Substitutions in an antibody Fv designed against HicA

The target was the mRNA interferase HicA from Sphingobacteriaceae.

Target sequence: MRSFTPKEIIAVLLANGFVLTRSKGSHQIFANAEKGLKTVVPMHHKDLKKGTLHSILKQADIDPDTL

Starting Fv, with heavy (H:) and light (L:) chains each numbered sequentially and target residues left unprefixed: VH: EVQLQQSGAELVRAGSSVKMSCKASGYGDTFAIYNWVKQRPGQGLEWIGYILDELGVTKYNEKFKGKTTLTVDKSSSTAYMQLRSLTSEDSAVYFCARLDFGSNVTGFAYWGQGTTLTVSS VL: DISMTQGTSSLSARLGDRVTISCRASQDIDKALNWYQQKPDGTVSLLIYYTDELHSGVPSRFSGSGSGTDYSLTISTLEQEDIATYFCQQYDIVPRTFGGGTKLEIK

The two are predicted to dock like this:
Amino acid sequence: MRSFTPKEIIAVLLANGFVLTRSKGSHQIFANAEKGLKTVVPMHHKDLKKGTLHSILKQADIDPDTL
Amino acid sequence: EVQLQQSGAELVRAGSSVKMSCKASGYGDTFAIYNWVKQRPGQGLEWIGYILDELGVTKYNEKFKGKTTLTVDKSSSTAYMQLRSLTSEDSAVYFCARLDFGSNVTGFAYWGQGTTLTVSS
Amino acid sequence: DISMTQGTSSLSARLGDRVTISCRASQDIDKALNWYQQKPDGTVSLLIYYTDELHSGVPSRFSGSGSGTDYSLTISTLEQEDIATYFCQQYDIVPRTFGGGTKLEIK
Repeated sequence: MRSFTPKEIIAVLLANGFVLTRSKGSHQIFANAEKGLKTVVPMHHKDLKKGTLHSILKQADIDPDTL
Repeated sequence: EVQLQQSGAELVRAGSSVKMSCKASGYGDTFAIYNWVKQRPGQGLEWIGYILDELGVTKYNEKFKGKTTLTVDKSSSTAYMQLRSLTSEDSAVYFCARLDFGSNVTGFAYWGQGTTLTVSS
Repeated sequence: DISMTQGTSSLSARLGDRVTISCRASQDIDKALNWYQQKPDGTVSLLIYYTDELHSGVPSRFSGSGSGTDYSLTISTLEQEDIATYFCQQYDIVPRTFGGGTKLEIK
């Protein structure tokens, strides 16, 4: 799985029915209320660490292979 | 501070199409969602949809799907809304409004002045 | 779609009054609610986001509250410049939906 920036993963979340519900510092909380899912995206200017990316996708119930 | 300047009033015939613009200027870059909102005379506000400025991801209110097309030109910081197959029901003021990622603000912090569309028979 | 109902379409009050505008959602929106002000000239601006967070530059006489389905906007001391129409907006579920608006008038 390639690296993704916060902007790129936010675009994926938005395409999957997530909306920005709240921000805390540099962290943005996205939710899909219909599916009952939440995930958190750190808003740093660098590529997301692999572990962070996997966690975001898992919490969002998004198959990495669809990217 | 971001400022949104919308294109001027339009008078068009029923059955035609129109494309209006929303140009962003000022600091407050980069990663933003442009929302579009309809207001018919003497009525409330209705959300049309949004476009994400960098990647072109769109989401439409189902009510406006097929009526509207949202695009963005990142090089000019300009968002566009095209309305097709115009009827008198499309006569309204149309606002663009912007949500910026990277801030704590979850509402539309920046609004254009509105574009008045009048559809004649 | 979540429908948003504002308790009155218009409201008259005197300068200096405490004014409260209500907004009810057709289902629990978990505080995902914004308030906007539209001045008589048509200009729209954000007042409050996420139920009670005051947007930068908005006077402290404005406040928001609520949870679940019931929300309100309060102006502690009404001023002439507060003459406007006020809209709530939920953003919990797409499509984002607005209340019908409450037009605030002096007297």

All structures and binding effects described here were computed, and none has been tested by experiment.

The first step combined F to E at position H:31 with T to I at position H:106. H:F31, in CDR-H1, lay against K7 and I10 of the target helix, and H:T106, in CDR-H3, rested on the strand residue L20. Once these substitutions were made, the binder was predicted to grip the target more loosely than the starting design did. The variant could not be placed reliably on the target, and the starting design remained the parent sequence. A carboxylate may have been a poor neighbor for the nonpolar I10, or isoleucine may have been too bulky beside L20, but the effects could not be separated.

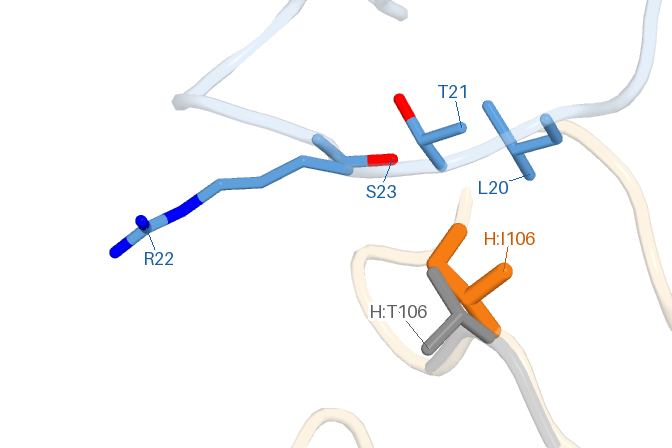
T to I at position H:106, overlaid on the earlier pose near L20, T21, R22 and S23, with the old side chain in gray, the new one in orange and target residues in blue. Only one of the repeated predictions is pictured each time, with dashes for its possible hydrogen bonds; a bond that most other predictions lack is treated as absent in the text.

The next step returned to the threonine beside L20 with a single substitution, T to N at position H:106. After this change, the binder likely bound more loosely, and the parent sequence was kept. No dependable model of the complex emerged. Asparagine lacks the methyl group of threonine, so a plausible reading was that its polar amide offered the leucine too little nonpolar surface.

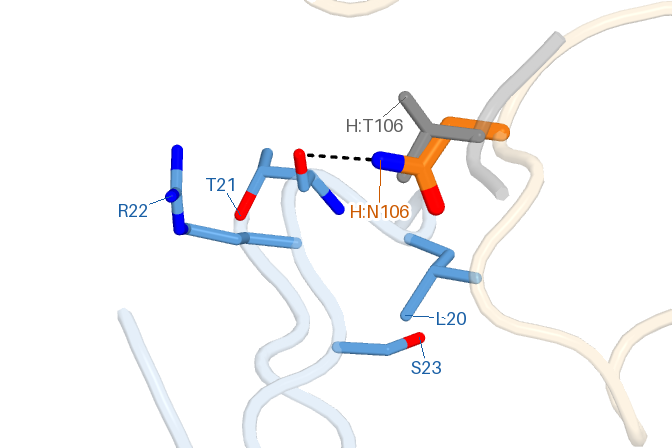
T to N at position H:106, shown with L20, T21, R22 and S23.

In CDR-L3, L:I93 touched the target loop residue A33, and the third step was I to Q at position L:93. Predicted affinity for this variant stayed about the same, and the substitution was not adopted. Glutamine reached A33 as isoleucine had. The small alanine apparently did not require a strongly hydrophobic partner.

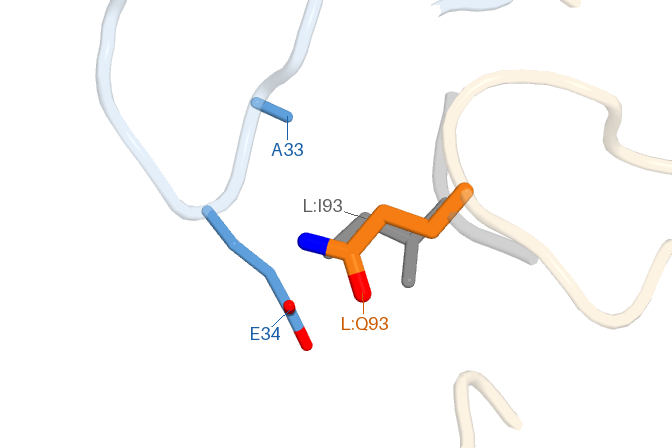
I to Q at position L:93, shown with A33 and E34.

The fourth step was G to Y at position H:102, a CDR-H3 site that had made no consistent contact with the target. With tyrosine in place, the binder was expected to hold the target more tightly than the parent sequence did. The new side chain met K7, M43 and H45, and elsewhere L:E53 formed a salt bridge with R22. Methionine and histidine are both good partners for an aromatic ring, and the gain probably came from covering surface that glycine could not reach. H:Y102 was carried forward.

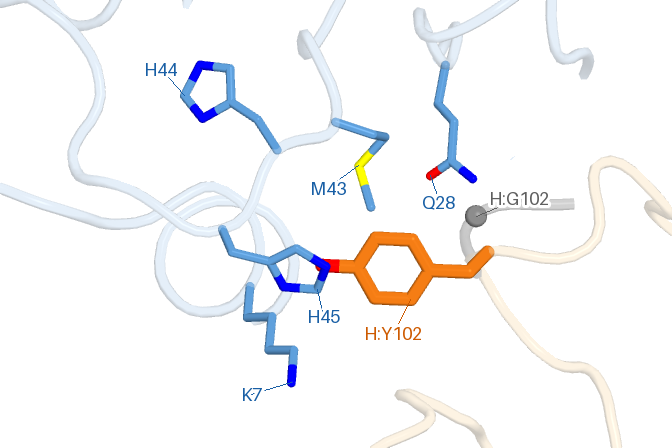
G to Y at position H:102, shown with K7, Q28, M43, H44 and H45.

The fifth step paired Y to G at position H:102 with N to E at position H:104. The tyrosine had contacted K7, M43 and H45, while H:N104, in the same loop, lay against S23. After both substitutions, the binder likely bound far more loosely. Its position on the target became uncertain, and the parent sequence stood. Removing the ring gave up the previous gain, but the size of the drop suggested that the longer, charged glutamate was also unwelcome near S23.

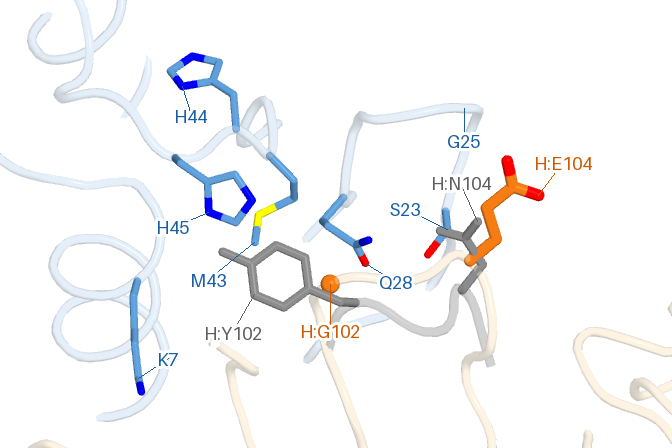
Y to G at position H:102 and N to E at position H:104, shown with K7, S23, Q28, M43 and H45.

The sixth step was T to P at position H:106, where the threonine now touched both L20 and R22. Predicted affinity for the proline variant rose sharply, and it became the parent sequence. The ring settled against L20 and T21. H:D29 gained a salt bridge with K7 and H:N104 a hydrogen bond to Q28, although the bridge between L:E53 and R22 was lost. Proline is compact and nonpolar, which suited the leucine, and it also restricts the backbone. The changes at other positions suggested that it held CDR-H3 in a shape that seated the whole binder better.

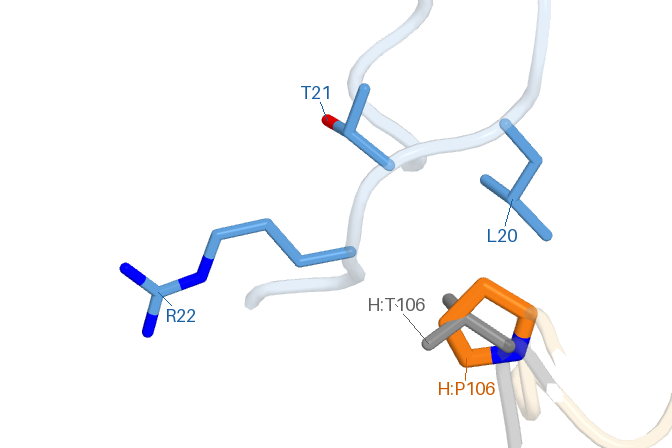
T to P at position H:106, shown with L20, T21 and R22.

The seventh step combined Y to A at position H:50 with V to Y at position H:105. H:Y50, in CDR-H2, only grazed L14, and H:V105, in CDR-H3, only grazed L20. Once the pair was introduced, the binder was predicted to grip the target much more loosely than the parent sequence did. No trustworthy binding orientation was found, and both substitutions were dropped. Such faint contacts did not explain the loss. Either residue may have supported the binder's own loops, which a cavity or an added ring could have disturbed.

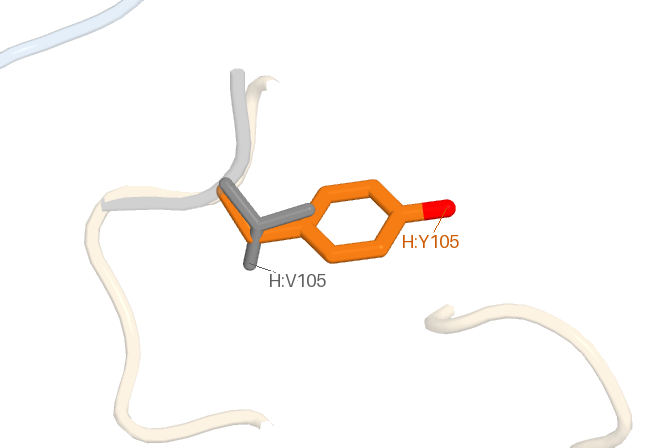
V to Y at position H:105, overlaid on the earlier pose, with no target residue near enough to be drawn.

H:F101 of CDR-H3 sat among I10, L14, L20 and F30, where the target's helix meets its strands, and its backbone formed a hydrogen bond to Q28. The eighth step was F to I at position H:101. After this substitution, the binder likely bound much more weakly, so phenylalanine was retained. Isoleucine kept the backbone bond and the contact with I10 but no longer reached L14, L20 or F30, and the salt bridge from H:D29 to K7 disappeared. Hydrophobicity alone was evidently insufficient, and the pocket seemed to need the length and flat face of an aromatic ring.

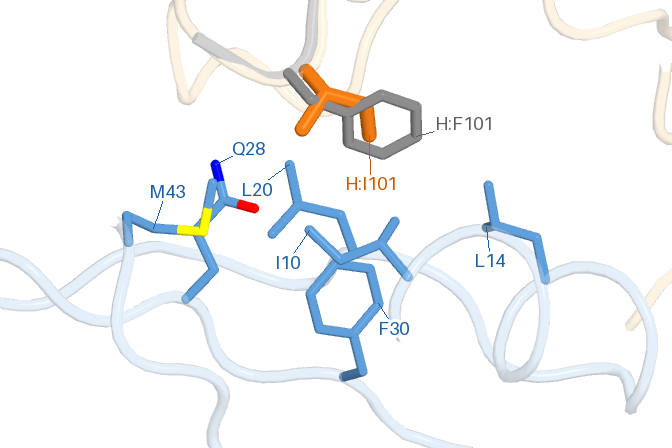
F to I at position H:101, shown with I10, L14, L20, Q28, F30 and M43.

The ninth step was E to Y at position H:54, where the CDR-H2 glutamate had only brushed K7. Predicted affinity for this variant went up, and H:Y54 joined the parent sequence. The tyrosine lay along the helix against K7, E8 and A11. H:N104 also gained a backbone-mediated hydrogen bond with S23, while H:Y102 lost touch with K7. The ring probably helped by covering A11 and the aliphatic stems of the charged residues, and removing a negative charge near E8 may have contributed.

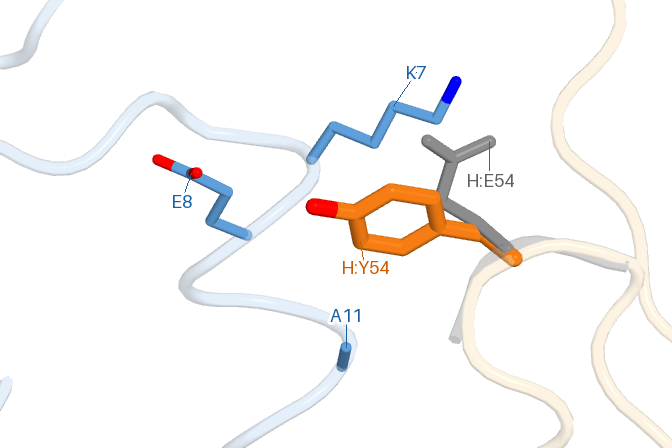
E to Y at position H:54, shown with K7, E8 and A11.

The tenth step joined F to Y at position H:101 with Y to N at position L:50. H:F101 filled the pocket of I10, L14, L20 and F30, and L:Y50, in CDR-L2, lay against R22. With both substitutions made, the binder was expected to hold the target far less tightly than the parent sequence did. The complex could not be modeled with any certainty, and neither change was kept. An aromatic ring can stack against arginine in a way that the short asparagine cannot, but this step alone could not distinguish that loss from the effect of adding a hydroxyl at the pocket.

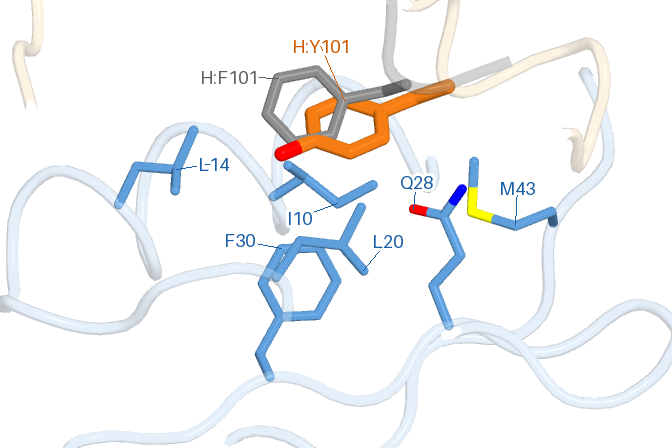
F to Y at position H:101, shown with I10, L14, L20, Q28, F30 and M43.

The eleventh step was F to L at position H:31, the residue that bordered K7 and I10. After this substitution, the binder likely bound as before, and the parent sequence was unchanged. Leucine preserved the same contacts. This site appeared to be satisfied by a sizable nonpolar side chain, whether aromatic or not.

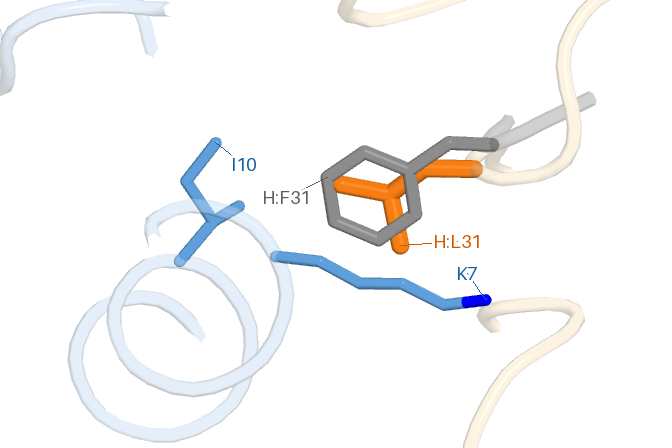
F to L at position H:31, shown with K7 and I10.

By then H:N104 rested against S23, shared a backbone-mediated hydrogen bond with it and formed another hydrogen bond to Q28. The twelfth step was N to R at position H:104. Predicted affinity for the arginine variant fell steeply, and asparagine was retained. Arginine still touched S23, but both hydrogen bonds were gone. Together with the earlier variant containing glutamate, this suggested that the site favored a short, neutral amide over a longer side chain of either charge.

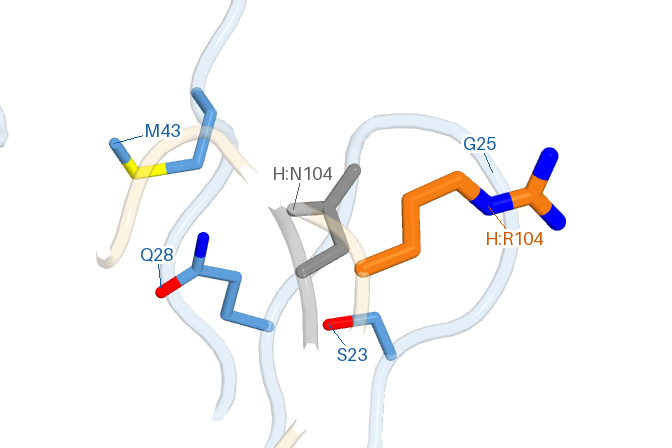
N to R at position H:104, shown with S23, G25, Q28 and M43.

The thirteenth step combined I to T at position H:33 with I to Y at position L:93. H:I33, in CDR-H1, made only marginal contact with L14, while L:I93 now touched A33 and E34. Once both were replaced, the binder was predicted to grip the target more tightly than the parent sequence did, and the pair was carried forward. H:T33 remained at the fringe of L14, L:Y93 contacted only A33, and H:N104 lost its backbone-mediated bond with S23. These contacts did not account for the improvement, and neither substitution could be credited individually.

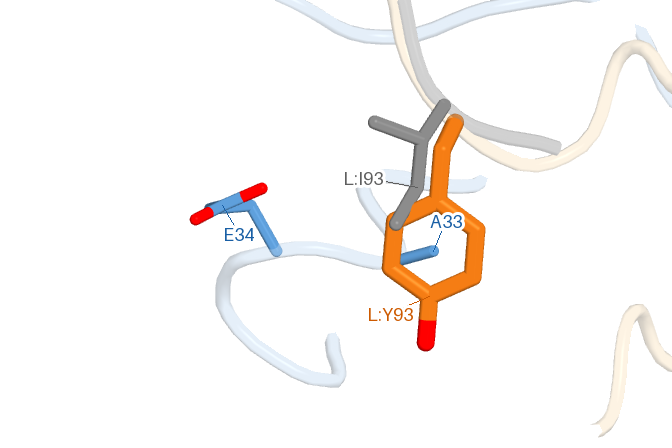
I to Y at position L:93, shown with A33 and E34.

The fourteenth step tested F to Y at position H:101 by itself, in the pocket formed by I10, L14, L20 and F30. After this change, the binder likely bound about as well as before, and phenylalanine stayed in the parent sequence. Tyrosine reproduced the pocket contacts and the backbone bond to Q28, so the hydroxyl seemed to be tolerated without benefit. This pointed to the removal of L:Y50 as the likelier cause of the loss in the tenth step, although the parent sequence had changed in between.

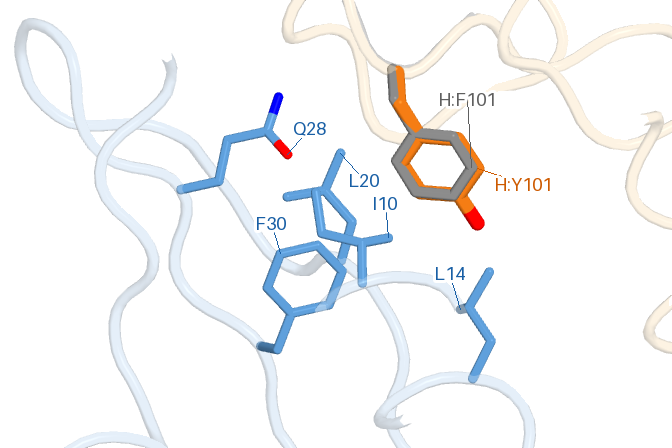
F to Y at position H:101, shown with I10, L14, L20, Q28 and F30.

The fifteenth step was V to I at position H:57, where the CDR-H2 valine touched L14 and A15 of the helix. Predicted affinity for this variant was essentially unchanged, and valine was kept. Isoleucine held on to A15 and exchanged L14 for A11. One small hydrophobic contact apparently compensated for the other.

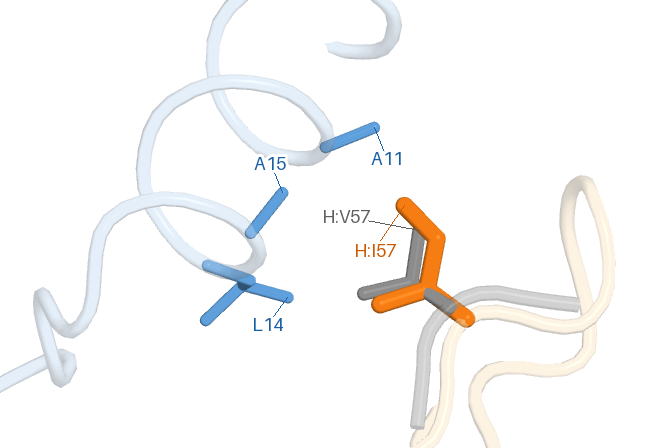
V to I at position H:57, shown with A11, L14 and A15.

The best design overall was therefore the one from the thirteenth step, carrying H:T33, H:Y54, H:Y102, H:P106 and L:Y93. It was predicted to bind far better than the starting Fv, with a confidently modeled interface.

Final sequence: VH: EVQLQQSGAELVRAGSSVKMSCKASGYGDTFATYNWVKQRPGQGLEWIGYILDYLGVTKYNEKFKGKTTLTVDKSSSTAYMQLRSLTSEDSAVYFCARLDFYSNVPGFAYWGQGTTLTVSS VL: DISMTQGTSSLSARLGDRVTISCRASQDIDKALNWYQQKPDGTVSLLIYYTDELHSGVPSRFSGSGSGTDYSLTISTLEQEDIATYFCQQYDYVPRTFGGGTKLEIK

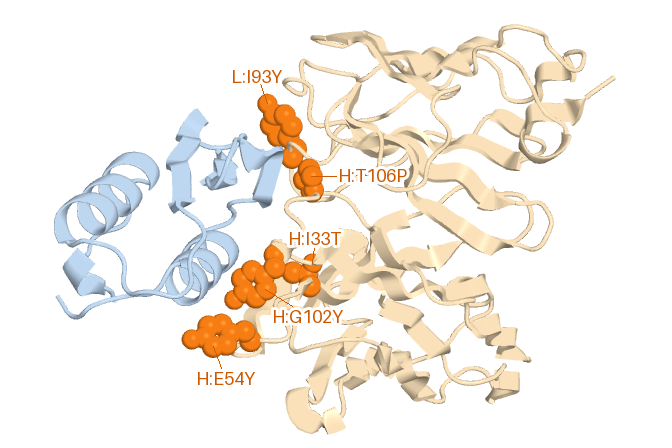
The whole final complex, with the target in pale blue, the binder in pale orange and the side chains that differ from the start as orange spheres.

Taken together, the predictions favored an interface built around an aromatic ring, phenylalanine or tyrosine, at H:101 in the pocket of I10, L14, L20 and F30. The rest of CDR-H3 was best served by tyrosine at H:102 against M43 and H45, asparagine at H:104 bonding to Q28, and proline at H:106 against L20 and T21. Along the helix, the models preferred tyrosine at H:54 and accepted phenylalanine or leucine at H:31 and valine or isoleucine at H:57, with H:L52 covering A11 and L14. On the strands, the modeled light chain supplied L:Y50 against R22, a hydrogen bond from L:Y91 to the backbone of T21, and a salt bridge from L:D30 to K38, though the last two were never varied. Position L:93 appeared permissive.

The predictions disfavored a shorter, branched side chain at H:101, glycine at H:102, a long charged residue at H:104 and asparagine at H:106. They also argued, less directly, against removing the ring at L:50, against pairing glutamate at H:31 with isoleucine at H:106, and against pairing alanine at H:50 with tyrosine at H:105.